Fitting a nanobody to a Nocardia terpenica Hsp90 activator homologue

How does a binder grip a surface of loops and helices where charged side chains sit beside hydrophobic ones? It has to cover the oily parts without burying a charge that has no partner. That is the problem posed by this site on the Activator of Hsp90 ATPase homologue 1/2-like C-terminal domain-containing protein from Nocardia terpenica. Every structure and binding outcome here comes from computation, and nothing has been measured.

The target sequence is: MSADDTVTNLRRPPVRQSVLVRSTRPHTFDTFVRTLGTWWPLVPYSAGREQVREVRFDRFVGGRVYEIRSDGTEFDWGRVLSWDPPHRFTLTWTMTSAPTEVELSFTELAPALTRVTVEHRGWDKLTDDELAAACALPGGYTGGAYDLGWAHILRCLVSAVEGADPCDVDA

The starting nanobody is: QVQLQESGGGLVQPGGSLRLSCAASGSDVRYSYVGWYRQAPGKQREPVAISLSETITYYAEPVKGRFTISRDNAQNKVYLQMNSLKPEDTAVYYCWLFDFERRSLSWGQGTQVTVSS

The two are predicted to dock like this:
């Protein structure tokens, strides 16, 4: 096997994180997409950080997911590729140097128990330098910014849906 | 175009301290991931300290408790405070920055740190 090409492609499986949410699937799905800007840890998981005033999620194929800042400027997080409420949706993720893809799945395990899974894929489209920057941590993208970031984001979703204590953003 | 300029390197005795500075232009440190890498002779460039925000930071194990990364958003600078320096810390230190607005990675030119008696 050539180390110059195929190994890199084969070594970049999706980032995958899951949480269990003690709520119905429709409520969990709706909280995710309808109140995104209120529960998502915007510092540091946004371009505008403290300046983000609102996050909009256009809930149809081709719609935008984007932040609006206090000065009125906008920044796209992604666009909707597939839309299947309350089960799943897929976005392009345009916050990386090359577009990647994020899928959110909502699985009903019991009437008041939902599994939320994020799968973030397409890492092979980035150069080695771009991947190291996007992951912002030693050890490549396992344990990097998106692996840990998605885990943190999903914990914040749990807090928002269940009415628990505010999300702890300590890494 | 994004440019990063490091300063503050030099020769220091073991146990000493240095503060590295990185001045950014063409990019806003506030809206960026920033960090420091180092490269010792004959070794690969390795991460030292990475800042996702003013409150979320990561450190390589050999430097935990001794090095502190910080930001000055008003002056658009990044710092690395290095305390209790050891000969093993001898390397060229590079500032780096990922600018979310431009979706681009930038590296500085490097500054030499030498820890020797």
């Amino acid at each position: 096997m050539s180390a110059d090409d195929t190994v890199t492609n084969l070594r970049r499986p999706p980032v995958r994180q899951s949480v269990l949410v003690r709520s119905t699937r429709p409520h969990t799905f709706d909280t995710f997409v309808r109140t995104l800007g209120t529960w998502w840890p915007l510092v540091p998981y946004s371009a505008g950080r403290e300046q983000v005033r609102e996050v909009r999620f256009d809930r149809f194929v081709g719609g935008r997911v984007y932040e609006i800042r206090s000065d009125g400027t906008e920044f796209d997080w992604g666009r909707v590729l597939s839309w299947d409420p309350p089960h799943r949706f897929t976005l392009t993720w345009t916050m990386t140097s090359a577009p990647t893809e994020v899928e959110l799945s909502f699985t009903e395990l019991a009437p008041a128990l939902t599994r939320v899974t994020v799968e973030h894929r397409g890492w092979d489209k980035l150069t080695d330098d771009e991947l190291a920057a996007a992951c912002a941590l030693p050890g490549g993208y396992t344990g990097g910014a998106y692996d840990l970031g998605w885990a943190h984001i999903l914990r914040c979703l749990v807090s928002a849906v269940e009415g628990a204590d505010p999300c702890d953003v300590d890494a | 175009q994004v440019q990063l300029q490091e300063s503050g390197g030099g020769l220091v005795q073991p146990g000493g301290s240095l503060r590295l500075s990185c001045a950014a232009s063409g990019s806003d440190v506030r809206y960026s991931y920033v960090g420091w890498y180092r490269q010792a002779p004959g070794k690969q460039r390795e991460p030292v300290a990475i800042s996702l925000s003013e409150t979320i930071t990561y450190y390589a194990e050999p430097v935990k408790g001794r090095f502190t990364i910080s930001r000055d958003n008003a002056q658009n600078k990044v710092y690395l405070q290095m305390n209790s320096l050891k000969p093993e810390d001898t390397a060229v230190y590079y500032c780096w920055l990922f600018d979310f607005e431009r979706r681009s990675l930038s590296w500085g030119q490097g500054t030499q740190v030498t820890v020797s008696s």

Residues are numbered sequentially along each chain, with no antibody numbering scheme, and CDR1 to CDR3 are the nanobody's binding loops. Each round edits the parent sequence, meaning the best binder so far, and is compared with it. The starting design has no reliably predicted placement on the target.

1. What is the expected affinity change for the Glu101→Leu/Arg103→Ile variant? A decrease. Two charged CDR3 residues become hydrophobic, which could pay off against a nonpolar patch but gives up any chance of salt bridges there. Neither version docks convincingly, so there are no contacts to explain the result. The parent sequence stays.

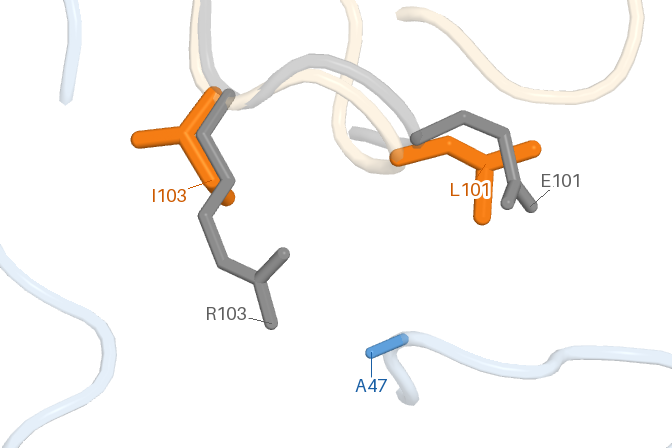
Glu101→Leu/Arg103→Ile with target Ala47, the old binder laid onto the new pose; old side chains are gray, new ones orange and target residues blue. The close-ups each come from a single predicted structure, whose polar contacts are dashed; only those that persist from model to model count as bonds in the text.

2. If you tried Ser53→Pro in the binder, what outcome for binding would you anticipate? A predicted decline. Proline removes a hydroxyl and a backbone NH from CDR2 and restricts the loop's shape. That may matter, but the placement is uncertain before and after, so the cause is unknown. Ser53 is kept.

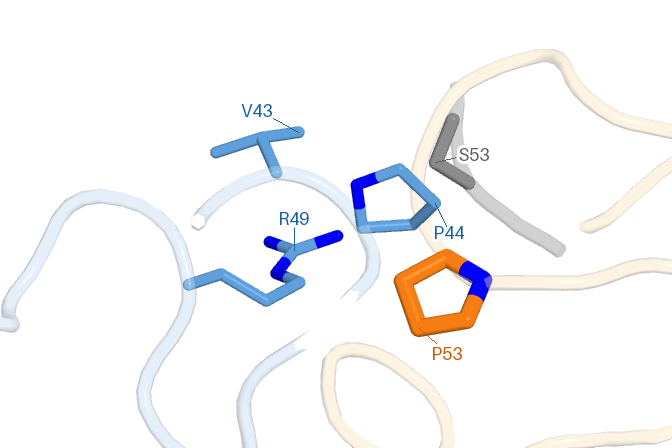
Ser53→Pro with target Val43, Pro44 and Arg49.

3. How is the Leu52→Asp/Ile56→Phe variant predicted to fare against the target, compared with the parent sequence? It fares worse. CDR2 trades one hydrophobic side chain for a charge and another for a bulkier ring. With still no dependable pose, neither edit can be singled out, and both are dropped.

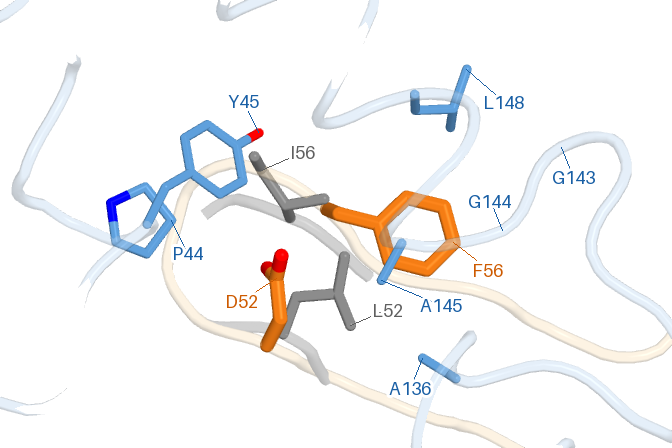
Leu52→Asp/Ile56→Phe, the old binder laid onto the new pose, with target Pro44, Tyr45, Ala136, Gly143, Gly144, Ala145 and Leu148.

4. What is the expected affinity change for Tyr31→Gln/Glu101→Val? A decrease. CDR1 loses an aromatic ring and CDR3 loses a negative charge. The binder again finds no clear position, leaving no structural explanation, and the starting design remains the parent sequence.

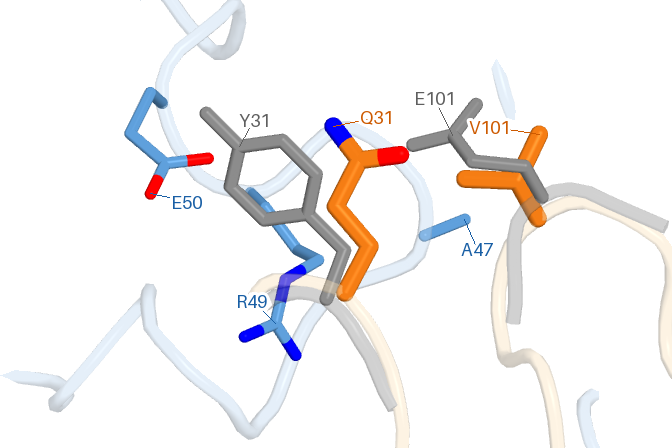
Tyr31→Gln/Glu101→Val, the old binder laid onto the new pose, with target Ala47, Arg49 and Glu50.

5. If you tried Tyr31→Gln/Thr55→Tyr, what would you anticipate for binding? A large predicted improvement. The binder now takes up a defined pose, with Gln31 in CDR1 grazing the target loop at Ala47, Gly48 and Arg49. Tyr55 in CDR2 makes no consistent contact with the target. Such faint contacts do not account for the gain; an effect on the binder's own loop shapes is possible, but neither edit is tested alone. Both are carried forward.

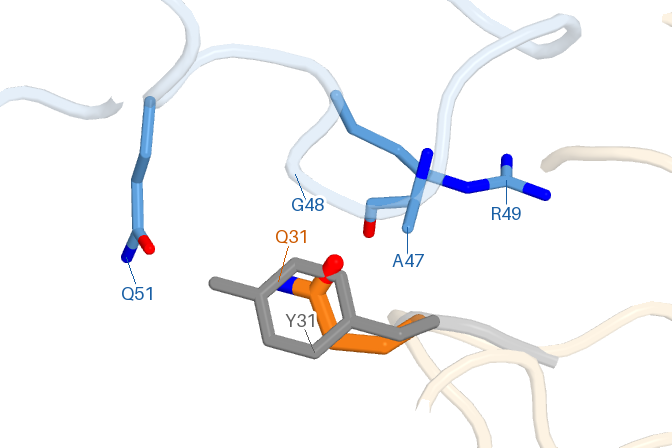
Tyr31→Gln with target Ala47, Gly48, Arg49 and Gln51.

6. How does Arg30→Gly/Leu105→Arg fare in the prediction? Far worse. In the parent sequence, Arg30 in CDR1 only brushes target Arg49, while Leu105 in CDR3 rests against Glu130 and Ala133 on a target helix. The variant has no reliable pose. An arginine near a glutamate may sound attractive, but it could fit this spot less well than leucine, and glycine could also loosen CDR1. Both edits are discarded.

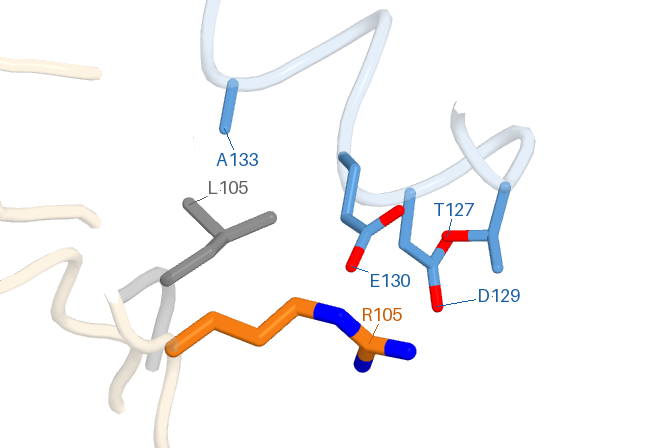
Leu105→Arg with target Thr127, Asp129, Glu130 and Ala133.

7. What is the expected affinity change for Arg30→Lys? An increase. Where the binder's arginine made a glancing contact with another positive residue, target Arg49, the lysine forms a salt bridge with target Glu50. The charge is unchanged, so the benefit probably lies in placing it beside an opposite charge. Lys30 joins the parent sequence.

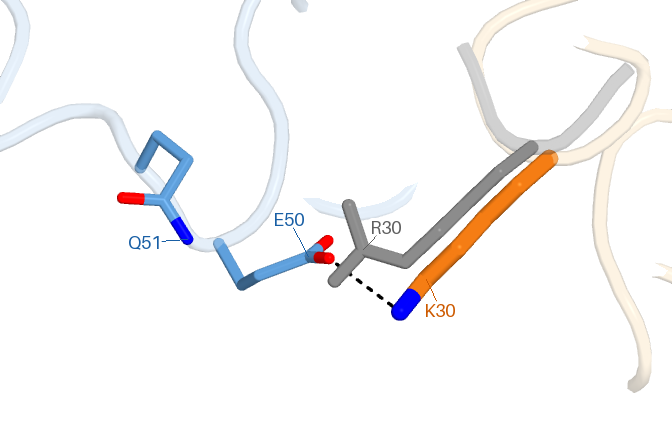
Arg30→Lys with target Glu50 and Gln51.

8. If you tried Leu52→Phe, what binding outcome would you anticipate? A steep predicted decline. Leu52 in CDR2 lies against target Pro44, and its backbone hydrogen-bonds to target Arg49. With phenylalanine, the pose becomes uncertain. Both side chains are hydrophobic, which suggests that shape matters here and that a rigid ring does not fit. Leu52 stays.

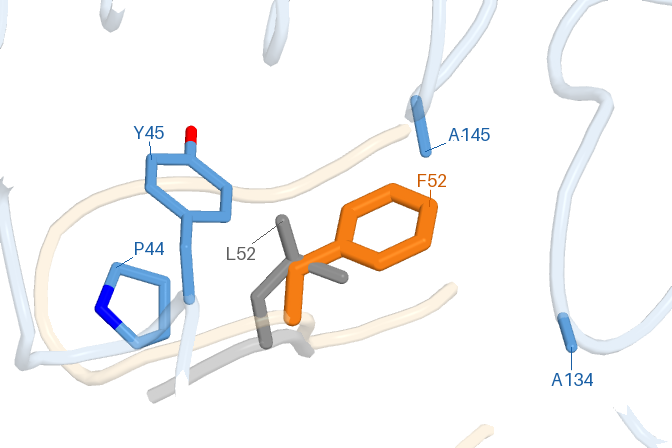
Leu52→Phe, the variant laid onto the earlier design's pose, with target Pro44, Tyr45, Ala134 and Ala145.

9. How is Glu101→Gln/Arg103→Asn predicted to compare with the parent sequence? It fares far worse. The binder's Glu101 forms a salt bridge with target Arg69, and its Arg103 lies against target Phe75 while hydrogen-bonding to the backbone of target Asp76 and Thr94. The neutral amides leave no trustworthy pose. Glutamine cannot form a salt bridge and asparagine lacks arginine's reach, so either could be responsible. Neither is kept.

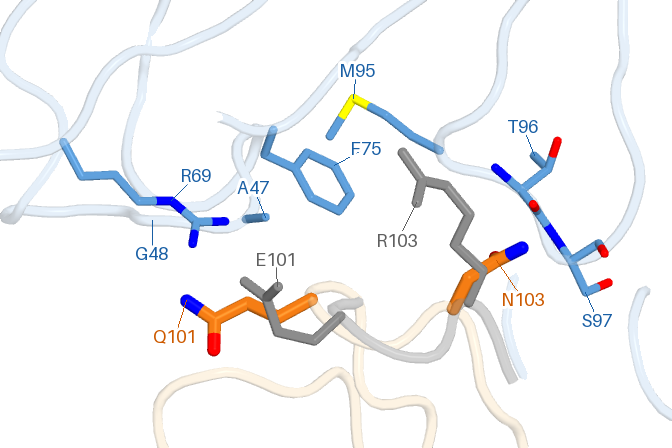
Glu101→Gln/Arg103→Asn, the variant laid onto the earlier design's pose, with target Ala47, Gly48, Arg69, Phe75, Met95, Thr96 and Ser97.

10. What is the expected affinity change for Leu52→Ile/Arg103→Lys? A large decrease. Both swaps look conservative, yet the binder no longer docks clearly. Isoleucine presents a different shape where Leu52 meets target Pro44. Lysine keeps the charge of Arg103 but lacks the flat guanidinium group that can hydrogen-bond to several backbone oxygens at once. This round cannot separate the two effects, and the parent sequence stands.

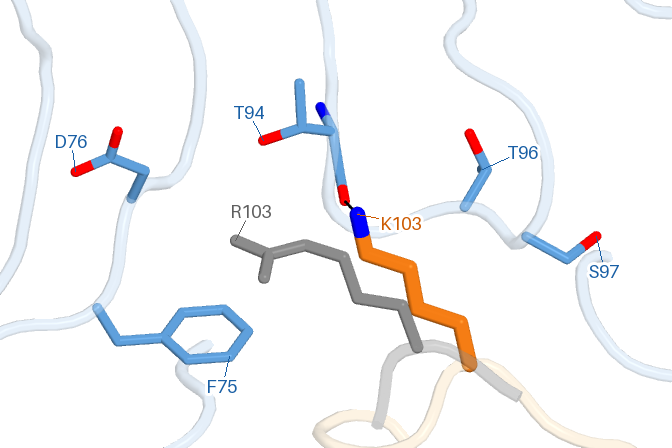
Arg103→Lys with target Phe75, Asp76, Thr94, Thr96 and Ser97.

11. If you tried Ser53→Gln, what would you anticipate? A sharp decline in predicted binding. Ser53 in CDR2 only skims target Val43, Pro44 and Arg49, yet the glutamine variant loses its defined placement. Taken with the proline of round 2, this suggests that the position needs something small that leaves the backbone unconstrained. Ser53 is retained.

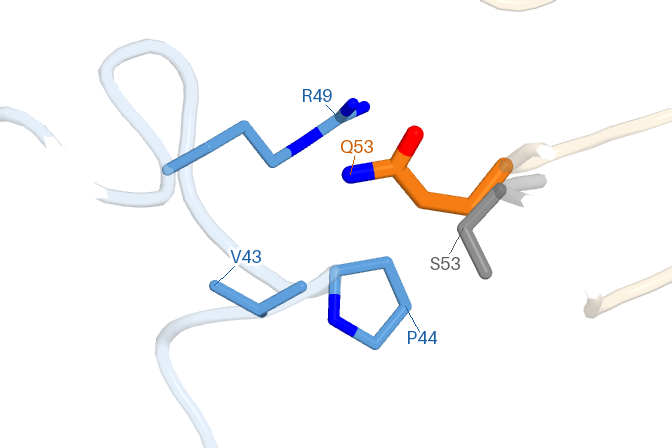
Ser53→Gln with target Val43, Pro44 and Arg49.

12. How does the Tyr33→His/Arg103→Thr variant fare in the prediction? Far worse. Tyr33 in CDR1 lightly touches target Pro44, Tyr45 and Arg49, and histidine offers a smaller, more polar ring. Threonine is probably too short to replace Arg103 at target Phe75, Asp76 and Thr94. No reliable pose remains, the cost cannot be divided between the edits, and both are dropped.

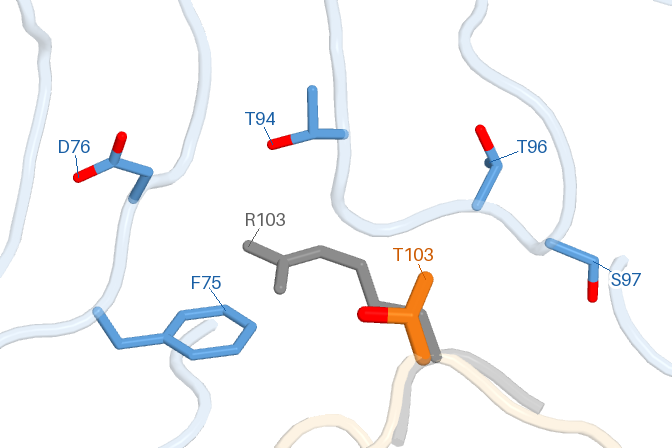
Arg103→Thr with target Phe75, Asp76, Thr94, Thr96 and Ser97.

13. What is the expected affinity change for Ser32→Asn/Glu101→Gln? A large decrease. This time the pose survives. Asn32 in CDR1 brushes target Arg49 just as serine does, but Gln101 only grazes target Arg69 and Phe75, and the salt bridge is gone. Elsewhere, binder Tyr58 loses its packing with target Leu137, and binder Phe98 with target Thr96. The missing charge pair is a plausible cause, though Asn32 may contribute. The parent sequence is unchanged.

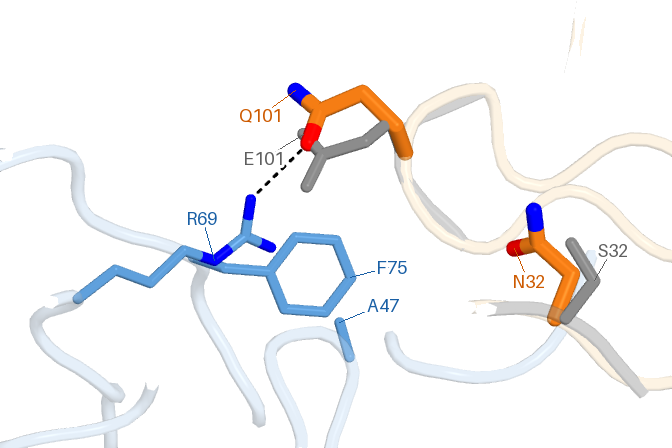
Ser32→Asn/Glu101→Gln with target Ala47, Arg69 and Phe75.

14. If you tried Leu52→Ile on its own, what would you anticipate for binding? A large predicted decline. The contacts do not explain it: isoleucine keeps the packing with target Pro44 and the backbone hydrogen bond to target Arg49, while binder Ser53 and Ala60 gain packing with target Pro44 and Pro138, respectively. Branching next to the backbone may strain CDR2. Since this edit is costly by itself, round 10 says little about Lys103. Leu52 stays.

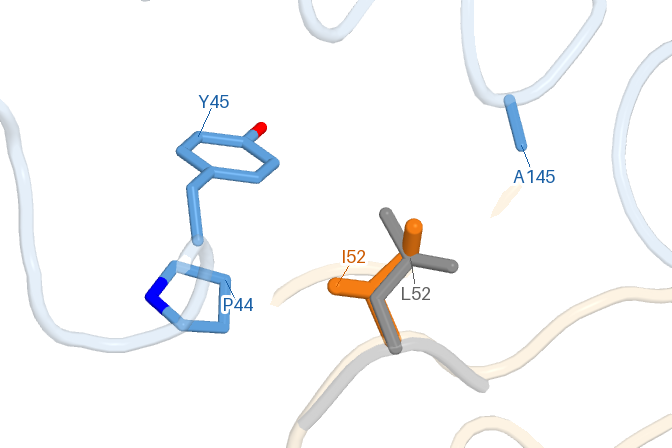
Leu52→Ile with target Pro44, Tyr45 and Ala145.

15. How is Phe100→Asp predicted to fare against the target? Far worse than the parent sequence. Phe100 in CDR3 nestles against target Ala47 and Met95, and with aspartate the placement becomes unreliable. The likely reason is that a short, charged side chain cannot cover this nonpolar patch and is costly to pull out of water. Phe100 is kept.

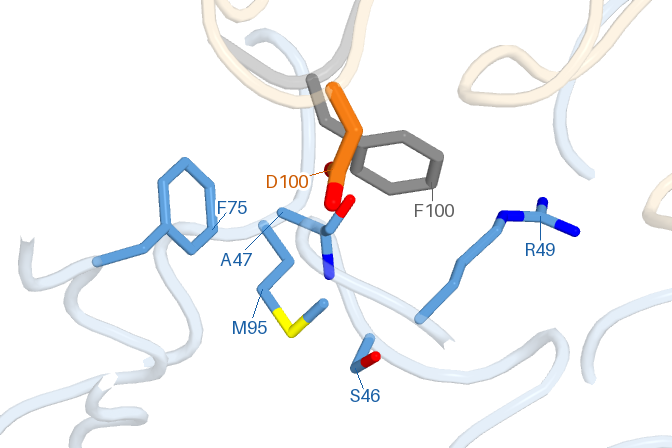
Phe100→Asp, the variant laid onto the earlier design's pose, with target Ser46, Ala47, Arg49, Phe75 and Met95.

16. What is the expected affinity change for Gln31→Tyr/Tyr58→Lys? A large increase. Gln31 only skims the target loop from Ala47 to Glu50, whereas the restored tyrosine lies against target Gly48, Arg49 and Gln51 and hydrogen-bonds to Glu50 and Gln51. In CDR2, Tyr58 covers target Leu137, Ala145 and Leu148, while its lysine replacement meets Gly143 and Leu148. Binder Tyr33, Ile50 and Leu52 all gain packing with target Ala145, although Ile50 leaves target Leu137 and binder Phe98 leaves target Ser97. The ring may anchor CDR1 while the slimmer lysine lets its neighbours settle closer, but neither edit can claim the credit alone. Both are carried forward.

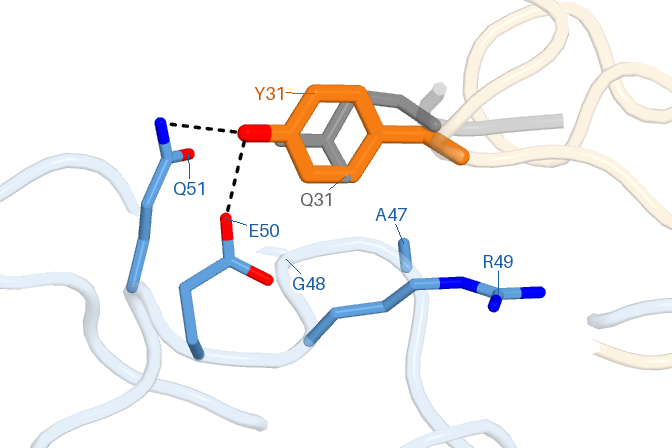
Gln31→Tyr with target Ala47, Gly48, Arg49, Glu50 and Gln51.

17. If you tried Leu105→Gln, what outcome for binding would you anticipate? A steep predicted decline. Leu105 sits against target Glu130, Ala132 and Ala133, and the glutamine variant has no dependable pose. This single edit suggests that the alanine-rich face of the helix favors a hydrophobic partner, which also fits the result with arginine in round 6. Leu105 stays.

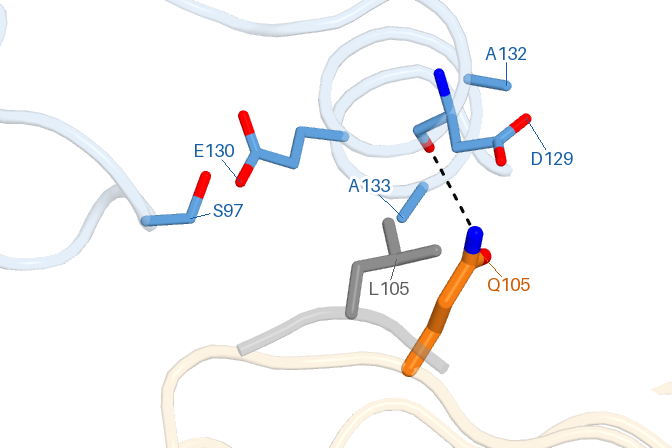
Leu105→Gln with target Ser97, Asp129, Glu130, Ala132 and Ala133.

The best design overall comes from round 16. It has a confidently modelled interface and is predicted to bind far better than the start. Because position 31 returns to tyrosine, its net edits are Arg30→Lys/Thr55→Tyr/Tyr58→Lys.

The final sequence is: QVQLQESGGGLVQPGGSLRLSCAASGSDVKYSYVGWYRQAPGKQREPVAISLSEYITKYAEPVKGRFTISRDNAQNKVYLQMNSLKPEDTAVYYCWLFDFERRSLSWGQGTQVTVSS

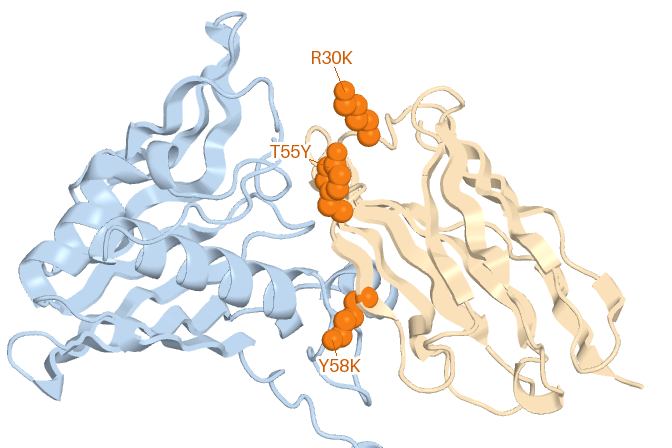
The final complex, with the target pale blue, the binder pale orange and the side chains that differ from the start as orange spheres.

So what does this target want from a binder? The predictions favor closely fitted hydrophobic side chains: Leu52 against target Pro44, Tyr45, Ala145 and Leu148, Phe100 against target Ala47 and Met95, and Leu105 against target Ala132 and Ala133. The binder's Trp96 and Phe98, and its framework residues Tyr37 and Trp107, add packing but are never varied.

Around these, the predictions favor well-placed polar groups. Binder Lys30 pairs with target Glu50, and Tyr31 supplies a ring and hydrogen bonds along the same loop. Binder Glu101 pairs with target Arg69, Arg103 reaches the backbone of target Asp76 and Thr94, and framework Arg45 pairs with target Asp129. The favored design also has Lys58 beside target Leu148, and Tyr55, whose role is unexplained. Of these polar positions, only 30 is tested by a single edit.

The predictions argue against polar or charged replacements at binder positions 100 and 105, proline or a long side chain at 53, and even close relatives of leucine at 52. Less certainly, since those edits always come in pairs, they favor leaving Glu101 and Arg103 in place.